# A nanobody against a putative addiction module antidote protein

A lone tyrosine sits among the alanines, leucines and charged side chains of a helical site on the target, a putative addiction module antidote protein from Sutterellaceae. The sequence shown may be one domain of that protein.

Target: MQESAQAIQEQASDSAPSEALESEGASRLYLAACFFEDKGDGRLIKQALNKIAKAKGISGVARASGLTRAGLYKALSDEGDPKLSTVLAIMKALDLTR

Starting nanobody (VHH): QVQLQESGGGLVQAGGSLRLSCAASGSIGSIDIMGWYRQAPGKQRELVAAIILRRFPDYANSVKGRFTISRDNAANTVYLQMNSLKPEDTAVYYCNVVVDRGDVGLRSYWGQGTQVTVSS

Predicted starting complex, target first:
């Protein structure tokens, strides 16, 4: 039933305070846990940033971090090896450096 | 669509205990965080405890040693065991789950809240 997305919206509106979009505190907790789990190759960090960026909106995050949409996807892909400056720009665009 | 069913609140004397539970149901993908927040009148909502990635508990400093969070992954249920309750623990407690929704990323869902009142 294609209307499941609208049903999800309706049930999220029954929740007490926040919308079903991004959670302000959850992203920081999630990223912190991924730093503890990561084996040092950054794979879990890239996955975490990708999930958070999707939640905030890829187009806006790309613009705020100085990347194209394709550039953002490539940087956070399994094969991506972004420079530290790129990672920090993405984290700043996600409001994760404060 | 995610539904959260909270239970276990109520009135208790200082020094007493309560156990909160929250069951998540519906179109549930991977639940990456389950936890509890609370809000007292005139105060901001604050994190009480959360389990991150199904195994990393995090606690507010004010509840460490008194509260224990646990999770039944098969039942998609989170529990908060609250011991040595103090009047300052009086608040509405909200269940929160964070779900990975694939193409839309992480989504946060909140329960309706359950009142915890600790009398002196």
């Amino acid at each position: 039933m294609q209307e499941s997305a609208q049903a999800i919206q309706e049930q999220a509106s029954d929740s007490a305070p926040s919308e079903a979009l991004e959670s302000e505190g959850a992203s920081r907790l999630y990223l912190a846990a991924c730093f503890f789990e990561d084996k040092g190759d950054g794979r879990l960090i890239k996955q975490a940033l990708n999930k958070i960026a999707k939640a905030k909106g890829i187009s806006g995050v790309a613009r705020a971090s100085g990347l194209t949409r394709a550039g953002l996807y490539k940087a956070l892909s399994d094969e991506g090896d972004p420079k530290l400056s790129t990672v920090l720009a993405i984290m700043k665009a996600l409001d994760l450096t404060r | 669509q995610v539904q959260l069913q909270e239970s276990g609140g109520g009135l208790v004397q200082a020094g007493g205990s309560l156990r909160l539970s929250c069951a998540a149901s519906g179109s549930i993908g991977s639940i990456d965080i389950m936890g509890w927040y609370r809000q007292a009148p005139g105060k901001q909502r604050e994190l009480v405890a959360a389990i991150i990635l199904r195994r990393f508990p995090d606690y507010a400093n004010s509840v460490k040693g008194r509260f224990t969070i646990s999770r039944d992954n098969a039942a998609n249920t989170v529990y908060l065991q609250m011991n040595s309750l103090k009047p300052e623990d009086t608040a509405v407690y909200y269940c929160n789950v964070v779900v990975d929704r694939g193409d839309v990323g992480l989504r946060s869902y909140w329960g309706q809240g359950t009142q915890v009142t600790v009398s002196s």

Residues are numbered sequentially along each chain, not by an antibody scheme. All structures are computed, and every change in binding reflects a model's assessment of the interface rather than a measurement.

The tyrosine is the target's Tyr30, and all three CDRs of the starting nanobody touch it. CDR2 also covers the target's Leu29 and Ala33, while salt bridges reach its Glu37 and Lys51. Each mutant is built on the baseline, the best design so far, and compared with it.

## 1. D32E/S108H

The binder's Asp32, in CDR1, packs on the target's Tyr30 and forms a salt bridge with its Lys51. Ser108, in CDR3, only grazes target residues 18 to 21. Predicted binding is much stronger, and this mutant becomes the baseline.

Glu32 keeps the aspartate's contacts, while His108 settles against the target's Ser23. The pose shifts: the binder's Arg107 leaves the target's Ala20, and its framework Arg45 gains a salt bridge with the target's Glu22. That pairing may contribute, but neither mutation can be credited alone.

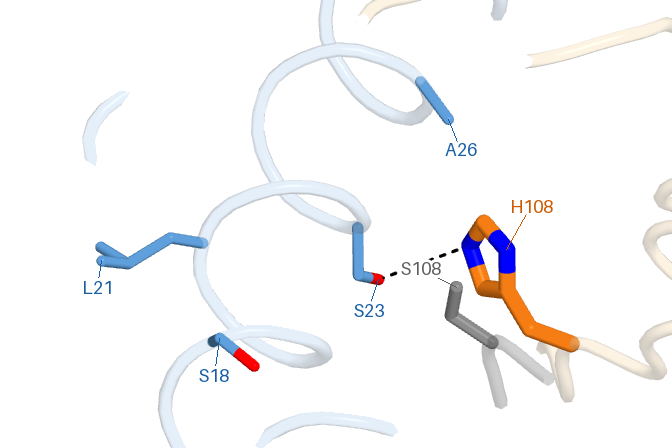
S108H, with the old side chain in gray, the new one in orange and the target's Ser18, Leu21, Ser23 and Ala26 in blue. The close-ups each come from a single predicted structure, whose polar contacts are dashed; the text follows the consensus of the predictions, so the two can differ.

## 2. L106I

Leu106, in the binder's CDR3, lies against the target's Tyr30 and Lys51. Isoleucine brings a large predicted loss, and leucine stays.

The model can no longer place the nanobody with confidence. Since the two side chains are similar in size and hydrophobicity, shape is the likely issue: isoleucine branches closer to the backbone.

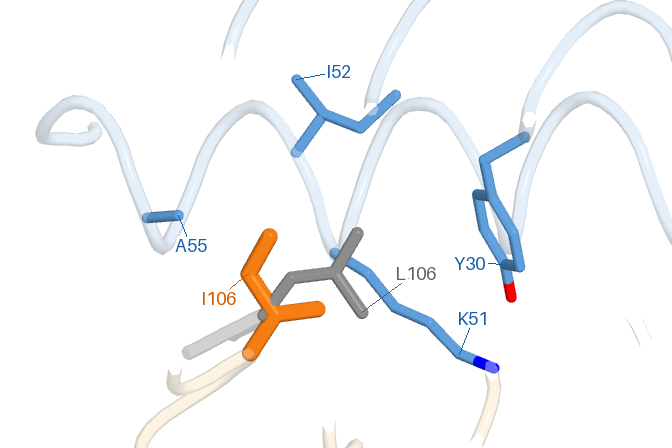
L106I laid onto the baseline pose, beside the target's Tyr30, Lys51, Ile52 and Ala55.

## 3. L53I/R55Q

In CDR2, the binder's Leu53 packs on the target's Tyr30, Ala33 and Cys34, and Arg55 forms a salt bridge with the target's Glu37. The pair comes out far behind in the prediction and is dropped.

No reliable pose emerges. Isoleucine reshapes a hydrophobic contact and glutamine removes a positive charge, so either could be responsible.

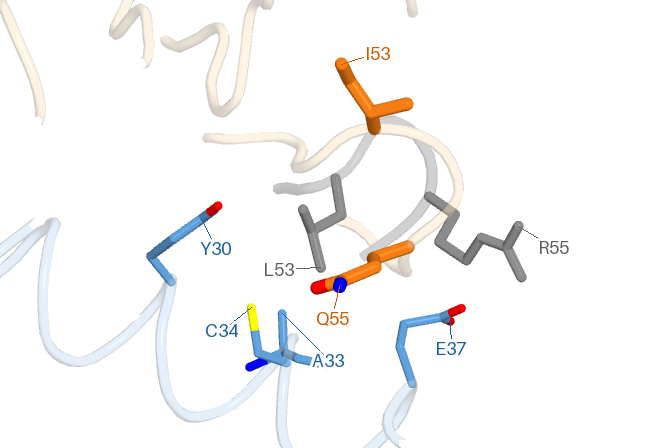
L53I/R55Q laid onto the baseline pose, with the target's Tyr30, Ala33, Cys34 and Glu37.

## 4. D103F/H108R

The binder's Asp103, in CDR3, brushes the target's Lys54, and His108 rests on the target's Ser23. The modelled interface deteriorates, so the baseline stands.

Phe103 remains marginal. Arg108 packs on the target's Glu19 and Leu21, making a salt bridge and a backbone hydrogen bond with Glu19. In the shifted pose, the binder's Val2 and Gln3 hydrogen-bond to target residues 14 to 16, but its Arg45 loses the salt bridge to Glu22. The new contacts apparently do not make up for the arrangement they replace.

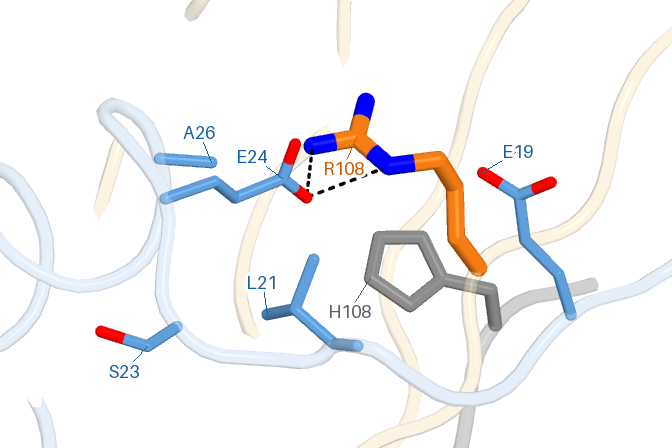
H108R with the target's Glu19, Leu21, Ser23, Glu24 and Ala26.

## 5. L53A

The binder's Leu53, which covers the target's Tyr30, Ala33 and Cys34, is trimmed to alanine. This is predicted to diminish binding sharply, and the mutation is discarded.

The nanobody's placement becomes uncertain. With nothing else changed, the loss belongs to position 53, where a methyl group probably cannot fill the space that leucine occupies.

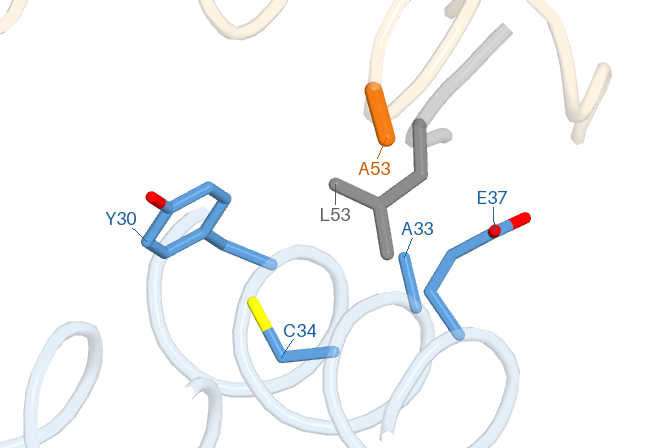
L53A with the target's Tyr30, Ala33, Cys34 and Glu37.

## 6. L53N/R55K

Asparagine replaces the binder's Leu53 on the same hydrophobic patch, and lysine replaces Arg55 opposite the target's Glu37. Predicted binding is far weaker, and neither is kept.

The model finds no convincing pose. Lysine preserves the charge, whereas asparagine brings a polar amide to a largely nonpolar surface. That makes L53N the likelier cause, though this mutant does not separate the two.

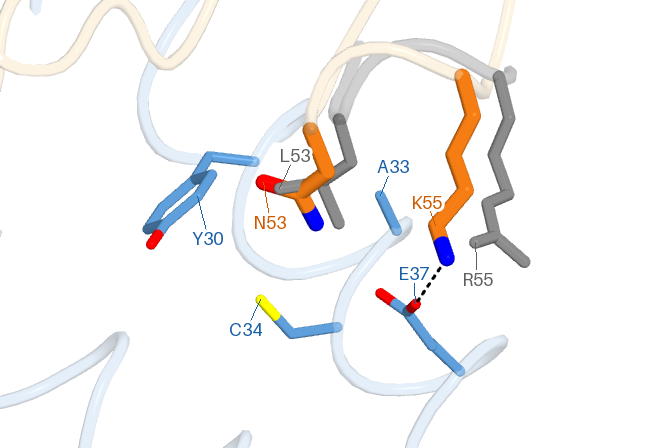
L53N/R55K with the target's Tyr30, Ala33, Cys34 and Glu37.

## 7. F56H

The binder's Phe56, in CDR2, packs on the target's Ala33, Phe36 and Glu37. With histidine, predicted binding is essentially unchanged, and the baseline keeps phenylalanine.

His56 touches the same residues in a shifted pose and adds a hydrogen bond to Glu37. The position seems to accept a polar ring, with the new bond perhaps offsetting a smaller hydrophobic surface.

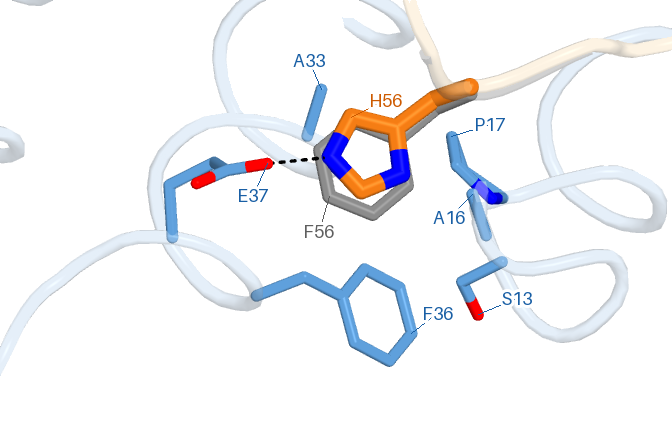
F56H with the old binder laid onto the new pose, showing target residues that include Ala33, Phe36 and Glu37.

## 8. G105T

Gly105, in the binder's CDR3, makes only glancing contact with the target's Lys51, Lys54 and Ala55. The mutant falls far behind in the prediction and is set aside.

No pose is well supported, and such faint contacts do not explain why. The loop may need a backbone conformation that favors glycine, or there may be no room for a side chain.

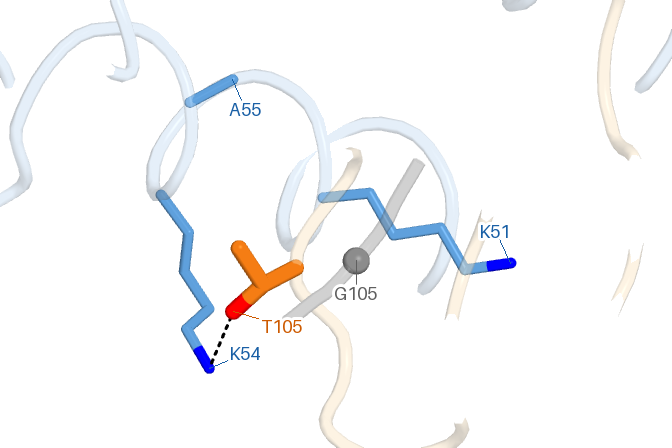
G105T near the target's Lys51, Lys54 and Ala55.

## 9. V104A/L106F

The binder's Val104 skims the target's Lys54 and Ala55, while Leu106 packs on the target's Tyr30 and Lys51. The result is a large predicted loss, leaving the baseline as it is.

The model cannot settle on a complex. Given the result with isoleucine, a poorly fitting ring at 106 is the natural suspect, but V104A may contribute.

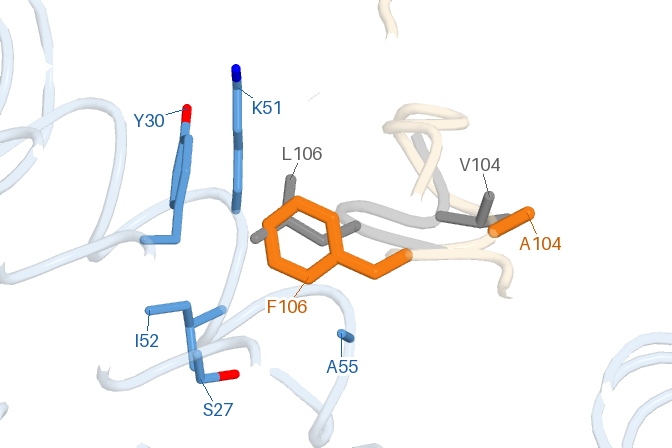
V104A/L106F with the target's Ser27, Tyr30, Lys51, Ile52 and Ala55.

## 10. L106Y

Tyrosine alone now replaces the binder's Leu106 against the target's Tyr30 and Lys51. The modelled interface deteriorates badly, and leucine is retained.

Again the pose is unreliable. Both an isomer of leucine and a larger aromatic residue lose on their own here, suggesting a space that matches leucine's shape closely.

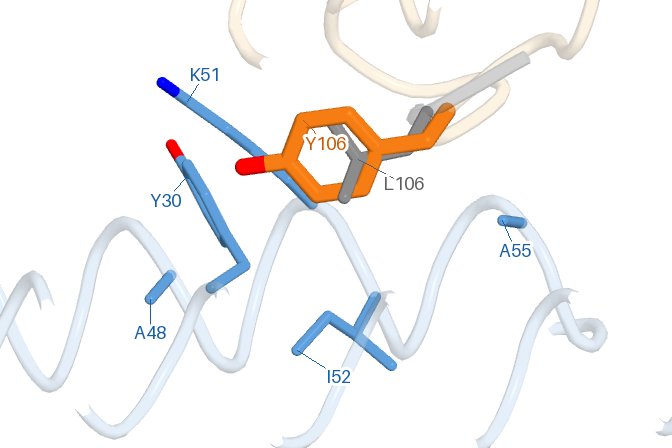
L106Y laid onto the baseline pose, with the target's Tyr30, Ala48, Lys51, Ile52 and Ala55.

## 11. L53Y/D58Y

Tyrosines replace two CDR2 residues: Leu53, on the target's Tyr30, Ala33 and Cys34, and Asp58, on the target's Leu29. Predicted binding is weaker, and the pair is not carried forward.

The pose shifts, with the binder's Tyr58 still on Leu29. Its Tyr53 keeps the target's Tyr30 and reaches Glu37, but gives up Ala33 and Cys34. The ring may be too large to nestle against those small residues, although D58Y could share the blame.

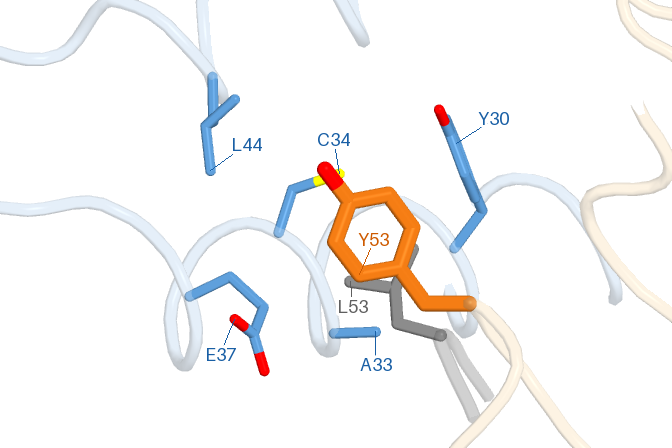
L53Y with the target's Tyr30, Ala33, Cys34, Glu37 and Leu44.

## 12. D100P/V104E

In CDR3, the binder's Asp100 packs on the target's Lys51 and forms a salt bridge with it. Val104 lightly touches the target's Lys54 and Ala55. Together the mutations are predicted to diminish binding greatly, and both are dropped.

No dependable pose remains. Proline removes Asp100's charge and constrains the loop backbone, a plausible cause that cannot be disentangled from V104E.

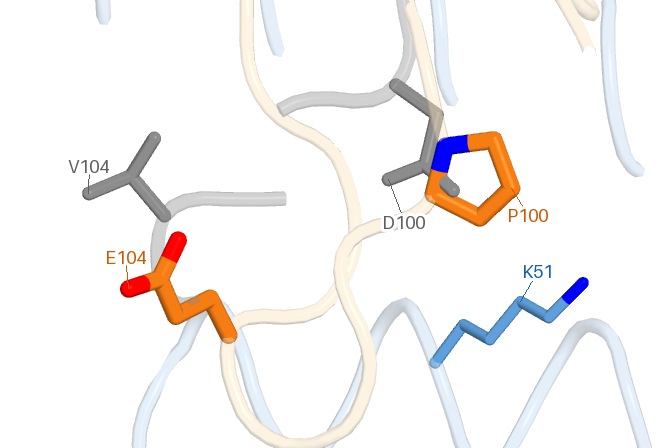
D100P/V104E with the target's Lys51.

## 13. I52L

The binder's Ile52, in CDR2, packs across the target's Leu29, Tyr30 and Ala33. Leucine comes out far behind in the prediction, so isoleucine stays.

The model loses confidence in the docking. This swap is the reverse of L106I, which suggests that neither isomer is generally preferable and that each site has its own fit.

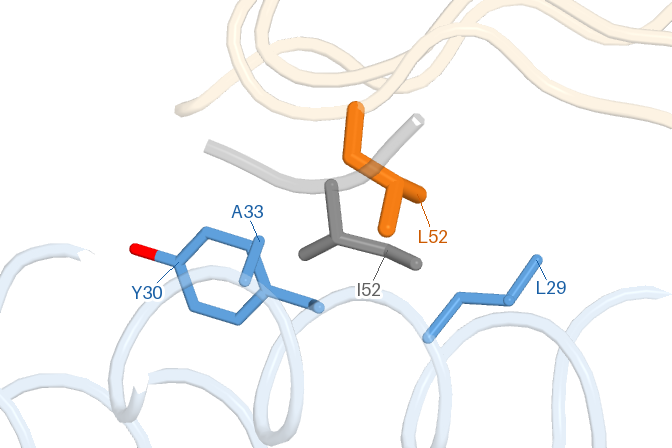
I52L with the target's Leu29, Tyr30 and Ala33.

## 14. F56Y/V104K

The binder's Phe56 rests on the target's Ala33, Phe36 and Glu37, and Val104 sits at the fringe by the target's Lys54 and Ala55. The modelled interface improves, making this mutant the new baseline.

The pose shifts, and the binder's Lys104 stays as peripheral as the valine. Tyr56 preserves the packing and adds a hydrogen bond to Glu37. Histidine makes such a bond without a predicted gain, so any benefit may depend on also keeping the larger ring. A contribution from V104K cannot be excluded.

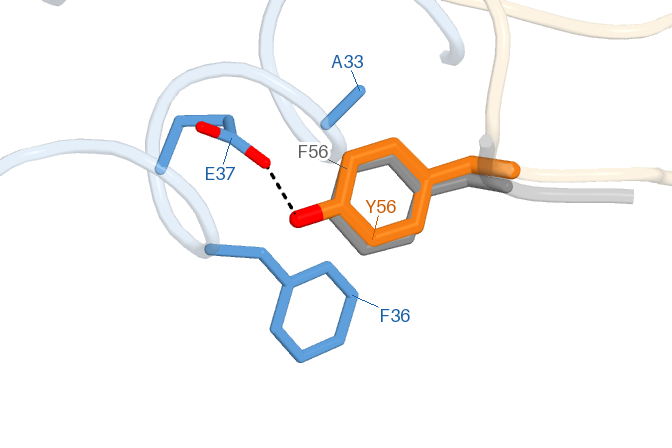
F56Y with the target's Ala33, Phe36 and Glu37.

## 15. R107Q

Arg107, in the binder's CDR3, now has only a faint contact with the target's Ala55. Glutamine is predicted to boost binding and joins the baseline.

Gln107 touches Ala55 just as lightly, so the contacts do not account for the gain. Removing a positive charge may ease repulsion from the target's Lys51 and Lys54, though the baseline accommodates a lysine at binder position 104.

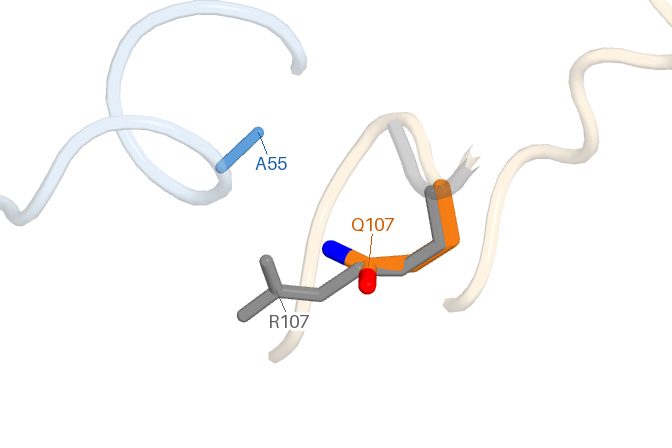
R107Q beside the target's Ala55.

## 16. R55K

The binder's Arg55, which packs on the target's Glu37 and pairs with its charge, becomes lysine. The prediction shows no real gain or loss, and arginine stays.

Lys55 keeps both the packing and the salt bridge, so either basic residue seems to serve. Although the baseline has since changed, this supports L53N as the main problem in mutant 6.

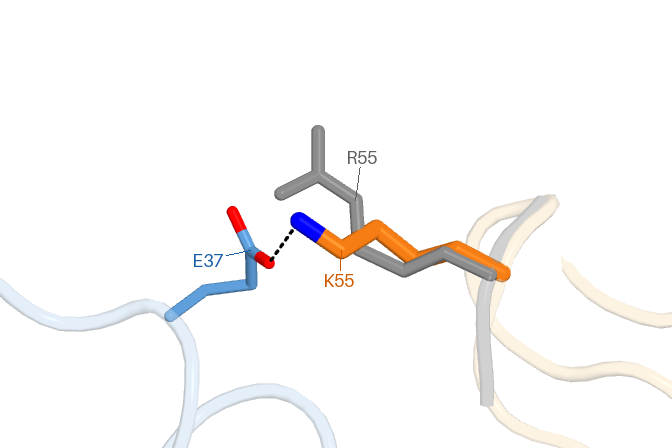
R55K opposite the target's Glu37.

## 17. D103E/H108S

The binder's Asp103 grazes the target's Lys54, and in this baseline His108 only skims the target's Ser23 and Ala26. The mutant shows a predicted loss and is not adopted.

Glu103 remains at the margin. The pose shifts so that Ser108 packs on the target's Glu22, while the binder's framework Tyr37 and Arg45 lose their packing on it. As in mutant 4, replacing His108 coincides with disturbed framework contacts at Glu22. Histidine may help hold that orientation, but both mutants also change position 103.

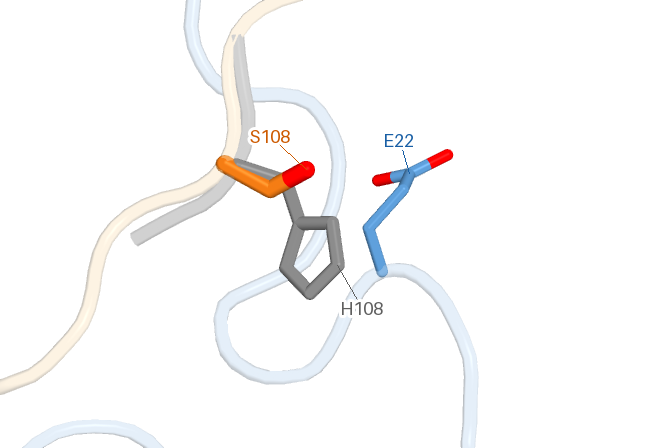
H108S near the target's Glu22, with the old binder laid onto the new pose.

## 18. S30T/R55K

The binder's Ser30, in CDR1, has no consistent contact with the target, while Arg55 forms its salt bridge with the target's Glu37. Predicted binding stays about level, and the baseline is unchanged.

Thr30 likewise makes no lasting contact, and Lys55 maintains the bridge. The binder's Leu53 gains packing on Glu37, to no evident effect. Both mutations are conservative, which probably explains their tolerance.

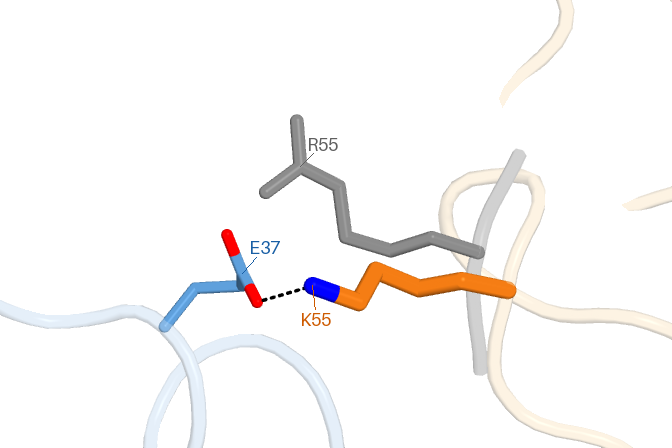
R55K with the target's Glu37.

## The best design and what the target wants

Mutant 15 is the best overall, carrying D32E/F56Y/V104K/R107Q/S108H. Its interface is modelled with confidence, and its predicted binding is much stronger than that of the starting nanobody.

Final sequence: QVQLQESGGGLVQAGGSLRLSCAASGSIGSIEIMGWYRQAPGKQRELVAAIILRRYPDYANSVKGRFTISRDNAANTVYLQMNSLKPEDTAVYYCNVVVDRGDKGLQHYWGQGTQVTVSS

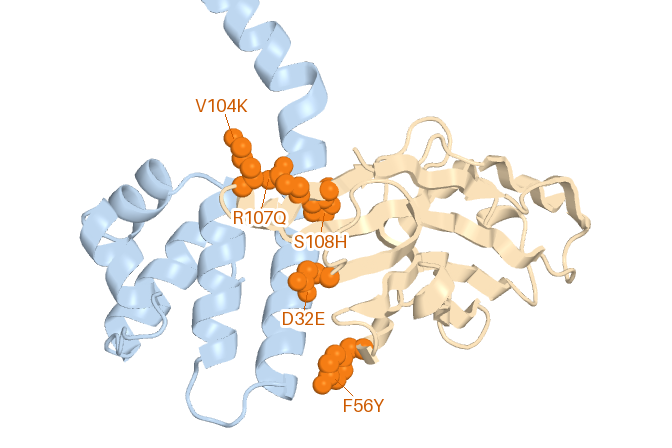
The final complex, with the target in pale blue, the binder in pale orange and the side chains that differ from the start as orange spheres.

The predictions favor closely fitted aliphatic side chains around the target's Tyr30. The binder's Ile52 and Leu53 cover the patch formed with the target's Leu29, Ala33 and Cys34, while Leu106 packs on Tyr30 and Lys51 and hydrogen-bonds to the Lys51 backbone. Glycine is preferred next door, at binder position 105.

Around this core, the favored designs complement the target's charges. Acidic residues at binder positions 32 and 100 meet Lys51, and arginine or lysine at 55 meets Glu37. An aromatic ring at 56 covers the target's Ala33 and Phe36, with tyrosine also hydrogen-bonding to Glu37. The binder's framework Tyr37, Arg45 and Trp110 gather on the target's Glu22, and the backbone of its Gly102 bonds to the target's Lys54. At the binder's edge, glutamine is favored over arginine at 107, and histidine at 108 is worth keeping, though it is never tested alone.

The predictions argue against resizing or rebranching the hydrophobic core, adding a side chain at 105 or, less certainly, giving up the salt bridges. They also warn against judging a mutation by its contacts alone: extra bonds can accompany a predicted loss, and a residue that scarcely meets the target can still change the outcome.